A phenylalanine in a loop near the end of the chain is the landmark of this site, lying beside a largely hydrophobic stretch of helical surface. The target is a winged helix-turn-helix transcriptional regulator from Methanotrichaceae, possibly a single domain of it, and the binder is a three-helix miniprotein of 75 residues. All structures and binding outcomes here come from computation, not measurement.

Target sequence: MLMVVGNLAGAGMDLAGRKTCDVSKAMSKLYKNSSKNIARILYEDRTGRGFGDLQAETGLTRNKLNHELISMRNLDLAKLVDGKYYLTWYGALLLENADLCERALAEIDENKLFEPVNPEPVD

Starting binder: MSEKRKERIKEKLREIGEKIPPGPPIYNFFLEQLINKVLERNPPEEAKEIIEIIKEVLKEVLEEQEKKLKELLNQ

Predicted complex (target, then binder):
């Protein structure tokens, strides 16, 4: 509610007190398969995951997983506490919104909304 | 592009866009994804028309949602 009201002010300071461009960047990160998969694992088990567990579950290389986790932490989507990774509340909120956008995009594909229209064939 | 296709895009996109939580950050991301889908599937001249429709529809939806929220807060 407060975040939406702040957005009505037209300042671009919209979600959890963050700028629109920063939120868009975080959303784009979560929309990518590697980061989304990591976020979903952390969302479904909020008790945290060690690096090795995440590597086993995602199938990512050490370098790729490390890069993704550093990026997610820099965007405040994840945190590292006592050797375990957790999804932040901001990360969980954005993941839920990314899921809603993904469903909306899937519905657009189901309706073939942006597909070129061919002339109707004559039977 | 036919008027029938334009009206279908407007109608369905409004219906779908109303399901997205209100707020420019989420709508900006959604818009970017829609533009990418249009550009991947349509020749440039049609893509331009569709993108303008998308921008108009989403702006209207967002404004309507913000108006309704403003009314709720003033109760």

That phenylalanine is target F114, and binder L34, V38, I50 and I54 gather around it. Each candidate mutates the binder and is compared with the template, the best design so far, which is initially the starting binder.

Is the binder with G23W/K37Y predicted to be weaker or stronger?

Result: Stronger, and it becomes the template. Loop residue G23 has no lasting contact, whereas tryptophan reaches target L15. In helix 2, K37 touches target L105 and forms a salt bridge with D109. Tyrosine keeps both partners, now hydrogen bonding to D109, and adds target F114. A few contacts elsewhere, with target C101 and L105, are lost. Both rings plausibly bury more hydrophobic surface, but their separate contributions are unknown.

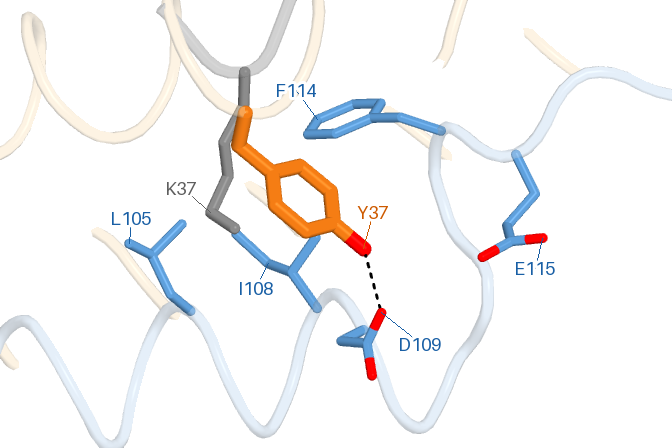
K37Y beside target L105, D109 and F114, with the old side chain gray, the new one orange and target residues blue. Dashes in these pictures mark polar contacts in a single prediction; the description keeps to bonds found in a majority of the models.

Does P22F bring about stronger predicted binding than the template's?

Result: No, predicted binding weakens, and P22 stays. Neither side chain at this loop position engages the target, while binder L34 loses target I108. Proline's rigidity may help shape the loop leading into helix 2.

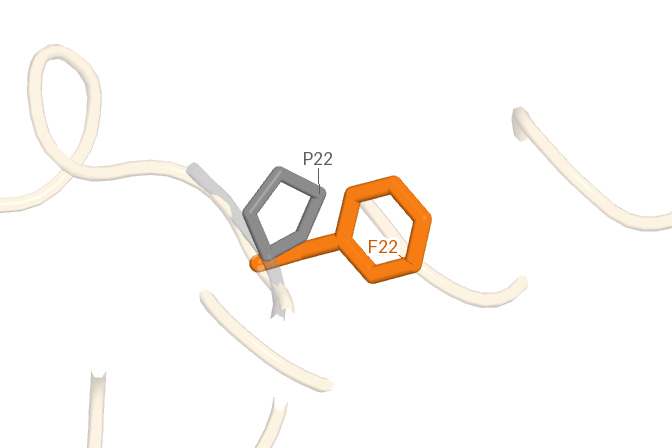
P22F, with no target residue near enough to draw.

Is E46Q/K70E a neutral change for predicted binding?

Result: Yes, neutral, so the template stands. In helix 3, E46 only grazes target P116, while glutamine rests against it and hydrogen bonds to the backbone of target V117. Position 70 makes no lasting contact either way. An extra hydrogen bond at the rim may gain little because it competes with water.

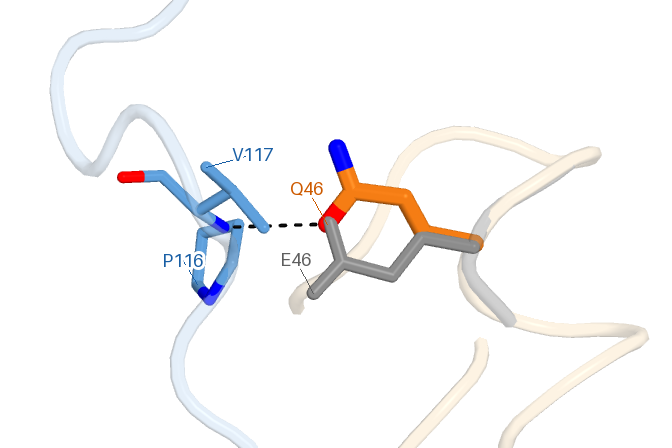
E46Q near target P116 and V117, with the old binder laid onto the new pose.

Is L69Q worth synthesizing if the goal is tighter binding?

Result: Probably not; predicted binding is unchanged. Leucine and glutamine both merely brush target L8 from the far end of helix 3, so there seems to be little hydrophobic contact to lose.

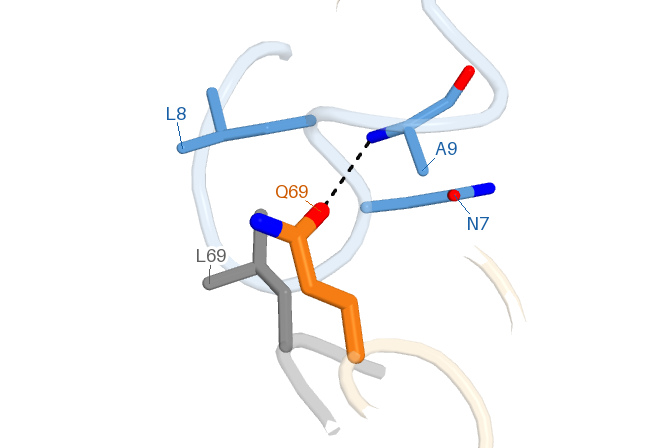
L69Q near target N7, L8 and A9.

With I26T/I50F, is modelled binding weaker or stronger?

Result: Neither. In helix 2, I26 lies against target M27 and N97; threonine gives up M27 but hydrogen bonds to N97. In helix 3, phenylalanine meets target F114 just as I50 does. The mutations may each be harmless or may offset one another, and neither is kept.

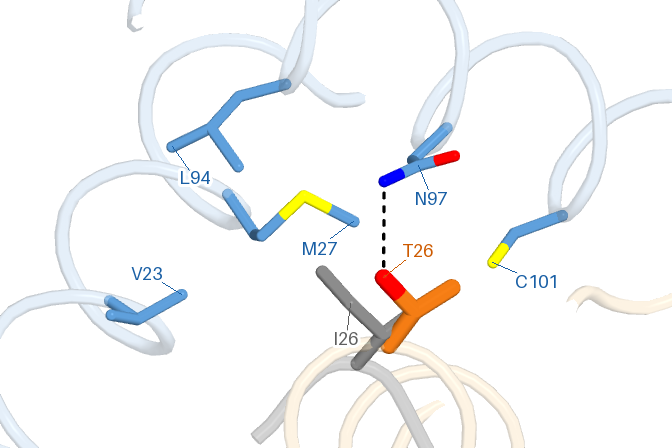
I26T among target V23, M27, L94 and N97.

Does F29M/E66W strengthen predicted binding?

Result: No, predicted binding weakens sharply. The F29 ring in helix 2 sits among target M27, S28, Y31 and C101, and methionine loses S28. Position 66 in helix 3 engages the target with neither side chain. A flexible chain probably fills this hollow less well than a ring, although E66W may share the blame.

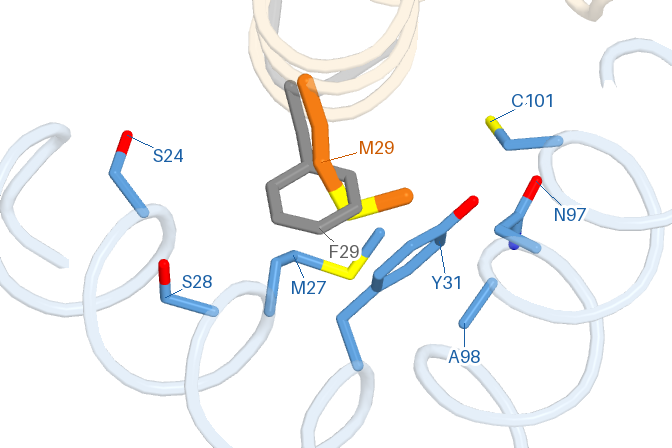
F29M among target M27, S28, Y31 and C101.

Is R5V/L31W neutral in the predictions?

Result: No, it is strongly detrimental. In the template, R5 of helix 1 skims the target loop around F114 and E115; valine contacts target V117 instead. Position 31 in helix 2 has no lasting contact before or after. The binder shifts, parting its Y37 from target L105 and its I54 from target F114. Either losing arginine near an acidic loop or adding tryptophan's bulk could be responsible.

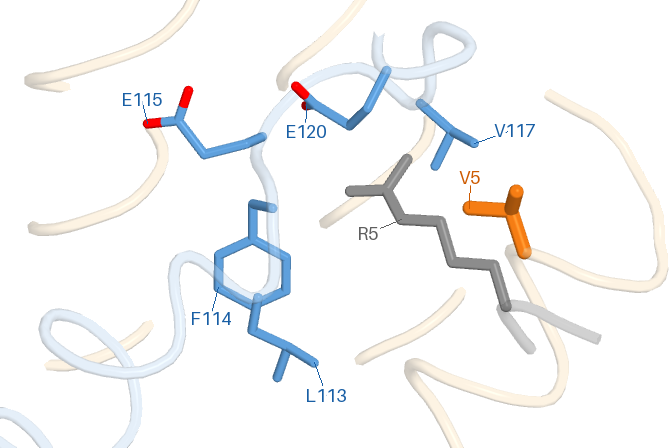
R5V near target L113, F114, E115, V117 and E120.

Would K59W be worth making for tighter binding?

Result: Probably not, as computed binding stays level. Neither lysine nor tryptophan at this helix 3 position holds on to the target, and a large ring presumably needs a surface to cover before it can help.

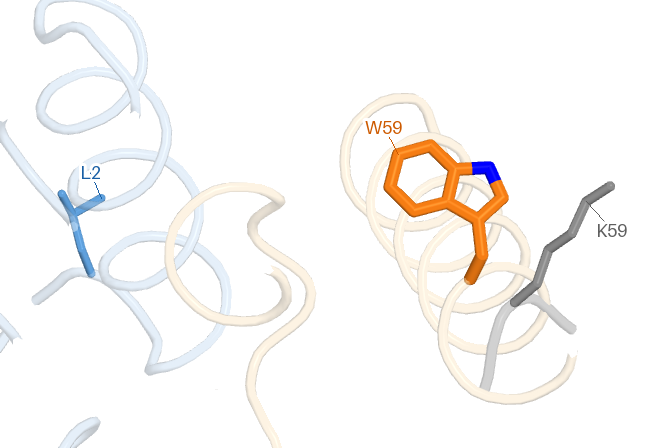
K59W near target L2.

Weaker or stronger in the model: the binder with S2K/K19R?

Result: Neither. Near the binder's N terminus, S2 has a marginal contact with target E120 that lysine lacks. In helix 1, arginine preserves K19's salt bridge to target E107, leaving the interface much as it was.

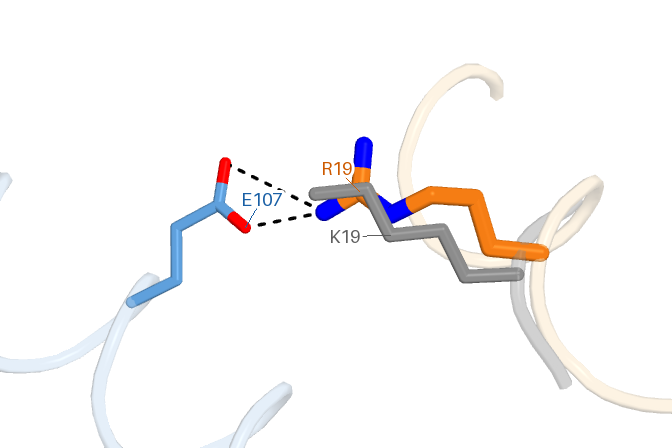
K19R beside target E107.

Does E46Q/L69T give stronger predicted binding than the template?

Result: No; it matches the template. Q46 again hydrogen bonds to the backbone of target V117. T69 settles against target L2, where leucine only brushed L8. These peripheral additions in helix 3 appear to count for little.

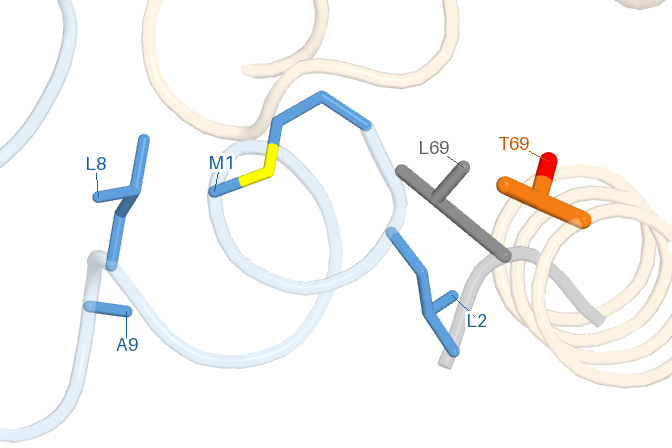
L69T near target M1, L2, L8 and A9.

Is K59Q expected to be neutral for binding?

Result: Yes, neutral. Glutamine, like lysine, stays clear of the target. With charged, aromatic and uncharged polar side chains all faring alike, position 59 seems to lie outside the working interface.

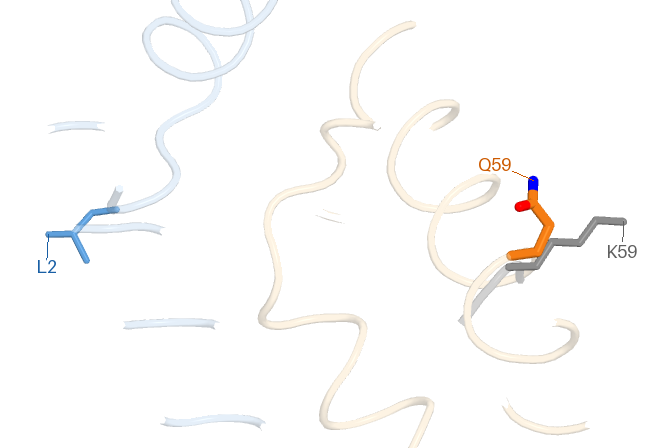
K59Q near target L2.

Is Q33D a good choice to synthesize for tighter binding?

Result: No, it is predicted to bind worse. Q33 in helix 2 leans against target Y31, but the shorter aspartate hardly reaches Y31 or L105. It probably loses useful contact while putting a negative charge beside nonpolar surface, and aspartate is also a poor helix former.

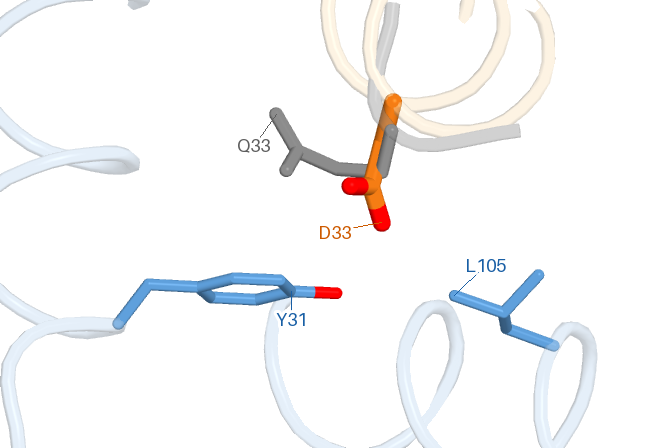
Q33D beside target Y31 and L105.

Is predicted binding weaker or stronger with W23G/L39P?

Result: Weaker. Restoring glycine to the loop removes the contact with target L15. Position 39 does not engage the target, but proline can distort helix 2. The binder shifts, and its L34 and Y37 lose target I108 and L105 respectively, though some starting contacts return. Either mutation could explain the decline, so this does not isolate the value of W23.

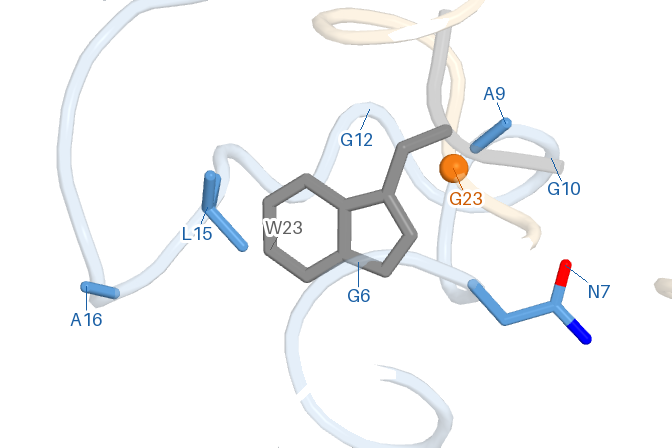
W23G near target G10, G12, L15 and A16.

Does G17A lead to stronger modelled binding?

Result: Yes, and this candidate becomes the template. Neither glycine nor alanine at this helix 1 position contacts the target. Elsewhere, binder I20 gains target C101, and binder Q33 and L34 gain target L105, although L34 lets go of I108. Alanine favors a helix more than glycine does, so it may steady the fold and seat other side chains better.

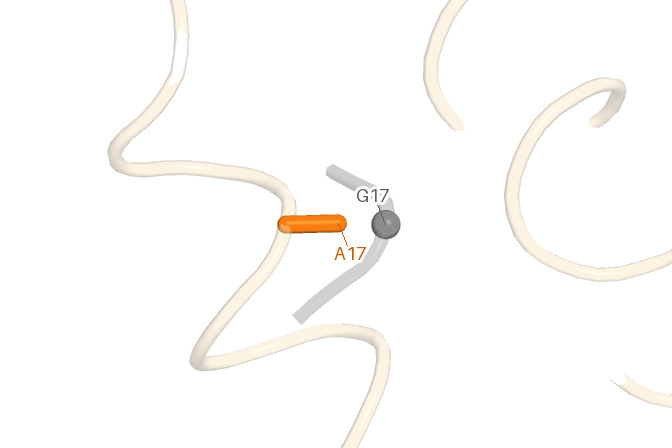
G17A, with no target residue near enough to draw.

Is K19R/L31Q a neutral change in computed binding?

Result: Yes, neutral, and it is not kept. Arginine maintains the salt bridge to target E107. In this template L31 touches target L2, a contact that glutamine loses. Binder I20 also parts from target C101, and binder Y37 from target I108, without evident cost.

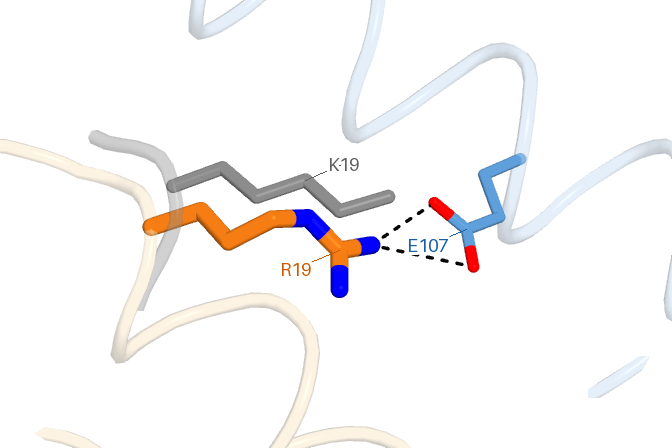
K19R beside target E107.

Should L31Q/L39E be synthesized in pursuit of tighter binding?

Result: Probably not; the prediction is unchanged. Q31 again loses target L2, and E39 is as detached from the target as leucine was. Binder W23 moves from target L15 to L94, and binder Y37 loses target I108. Leucine seems dispensable at both mutated positions, which hints that any harm from L31W or L39P comes from the incoming residue.

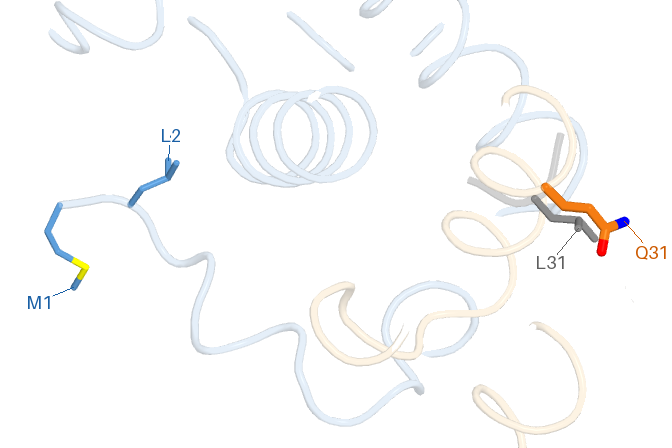
L31Q near target M1 and L2.

Weaker or stronger, as predicted: the binder with K19R alone?

Result: Neither, and the template stands. Both side chains pair with target E107, so either positive residue appears to serve.

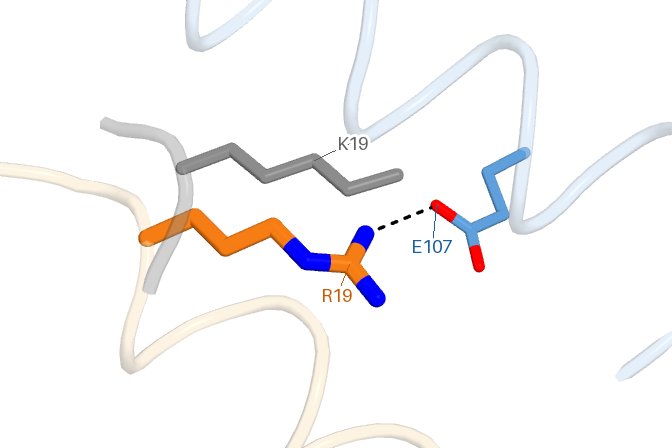
K19R beside target E107.

The best design overall carries G17A/G23W/K37Y. It is predicted to bind far better than the starting binder, with a confidently modelled interface.

Final binder: MSEKRKERIKEKLREIAEKIPPWPPIYNFFLEQLINYVLERNPPEEAKEIIEIIKEVLKEVLEEQEKKLKELLNQ

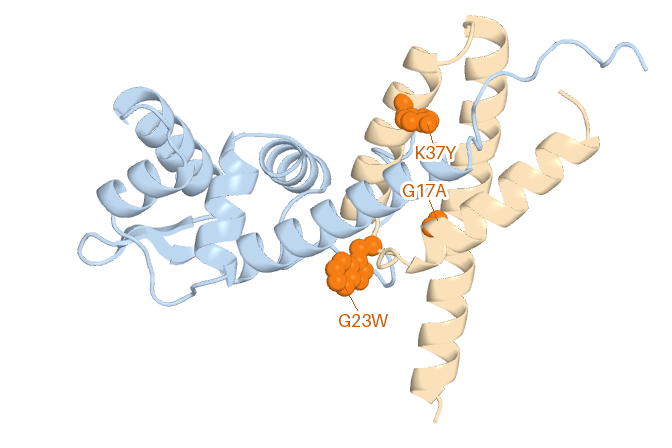
The final complex, with the target pale blue, the binder pale orange and the side chains that differ from the start as orange spheres.

The predictions favor broad hydrophobic coverage of this target. Binder I9, L13, V38, I50 and I54 surround target F114, while binder I16, I20, F30 and L34 cover the helix from target L100 to I108, although most of these positions were never varied. Aromatic residues at binder positions 23 and 37 are favored as a pair, with tryptophan reaching target L15 and L93, and tyrosine combining nonpolar contact with a hydrogen bond to target D109. The models also support keeping F29 and an uncharged Q33 against target Y31, and either lysine or arginine at position 19 opposite target E107. Away from the target, they favor alanine at 17 and proline at 22.

The changes to avoid, on these predictions, are P22F, Q33D and the pairs W23G/L39P, F29M/E66W and R5V/L31W, the last two especially. The mutations tried at peripheral positions 46, 59 and 69 bring no predicted gain, even when they add a contact.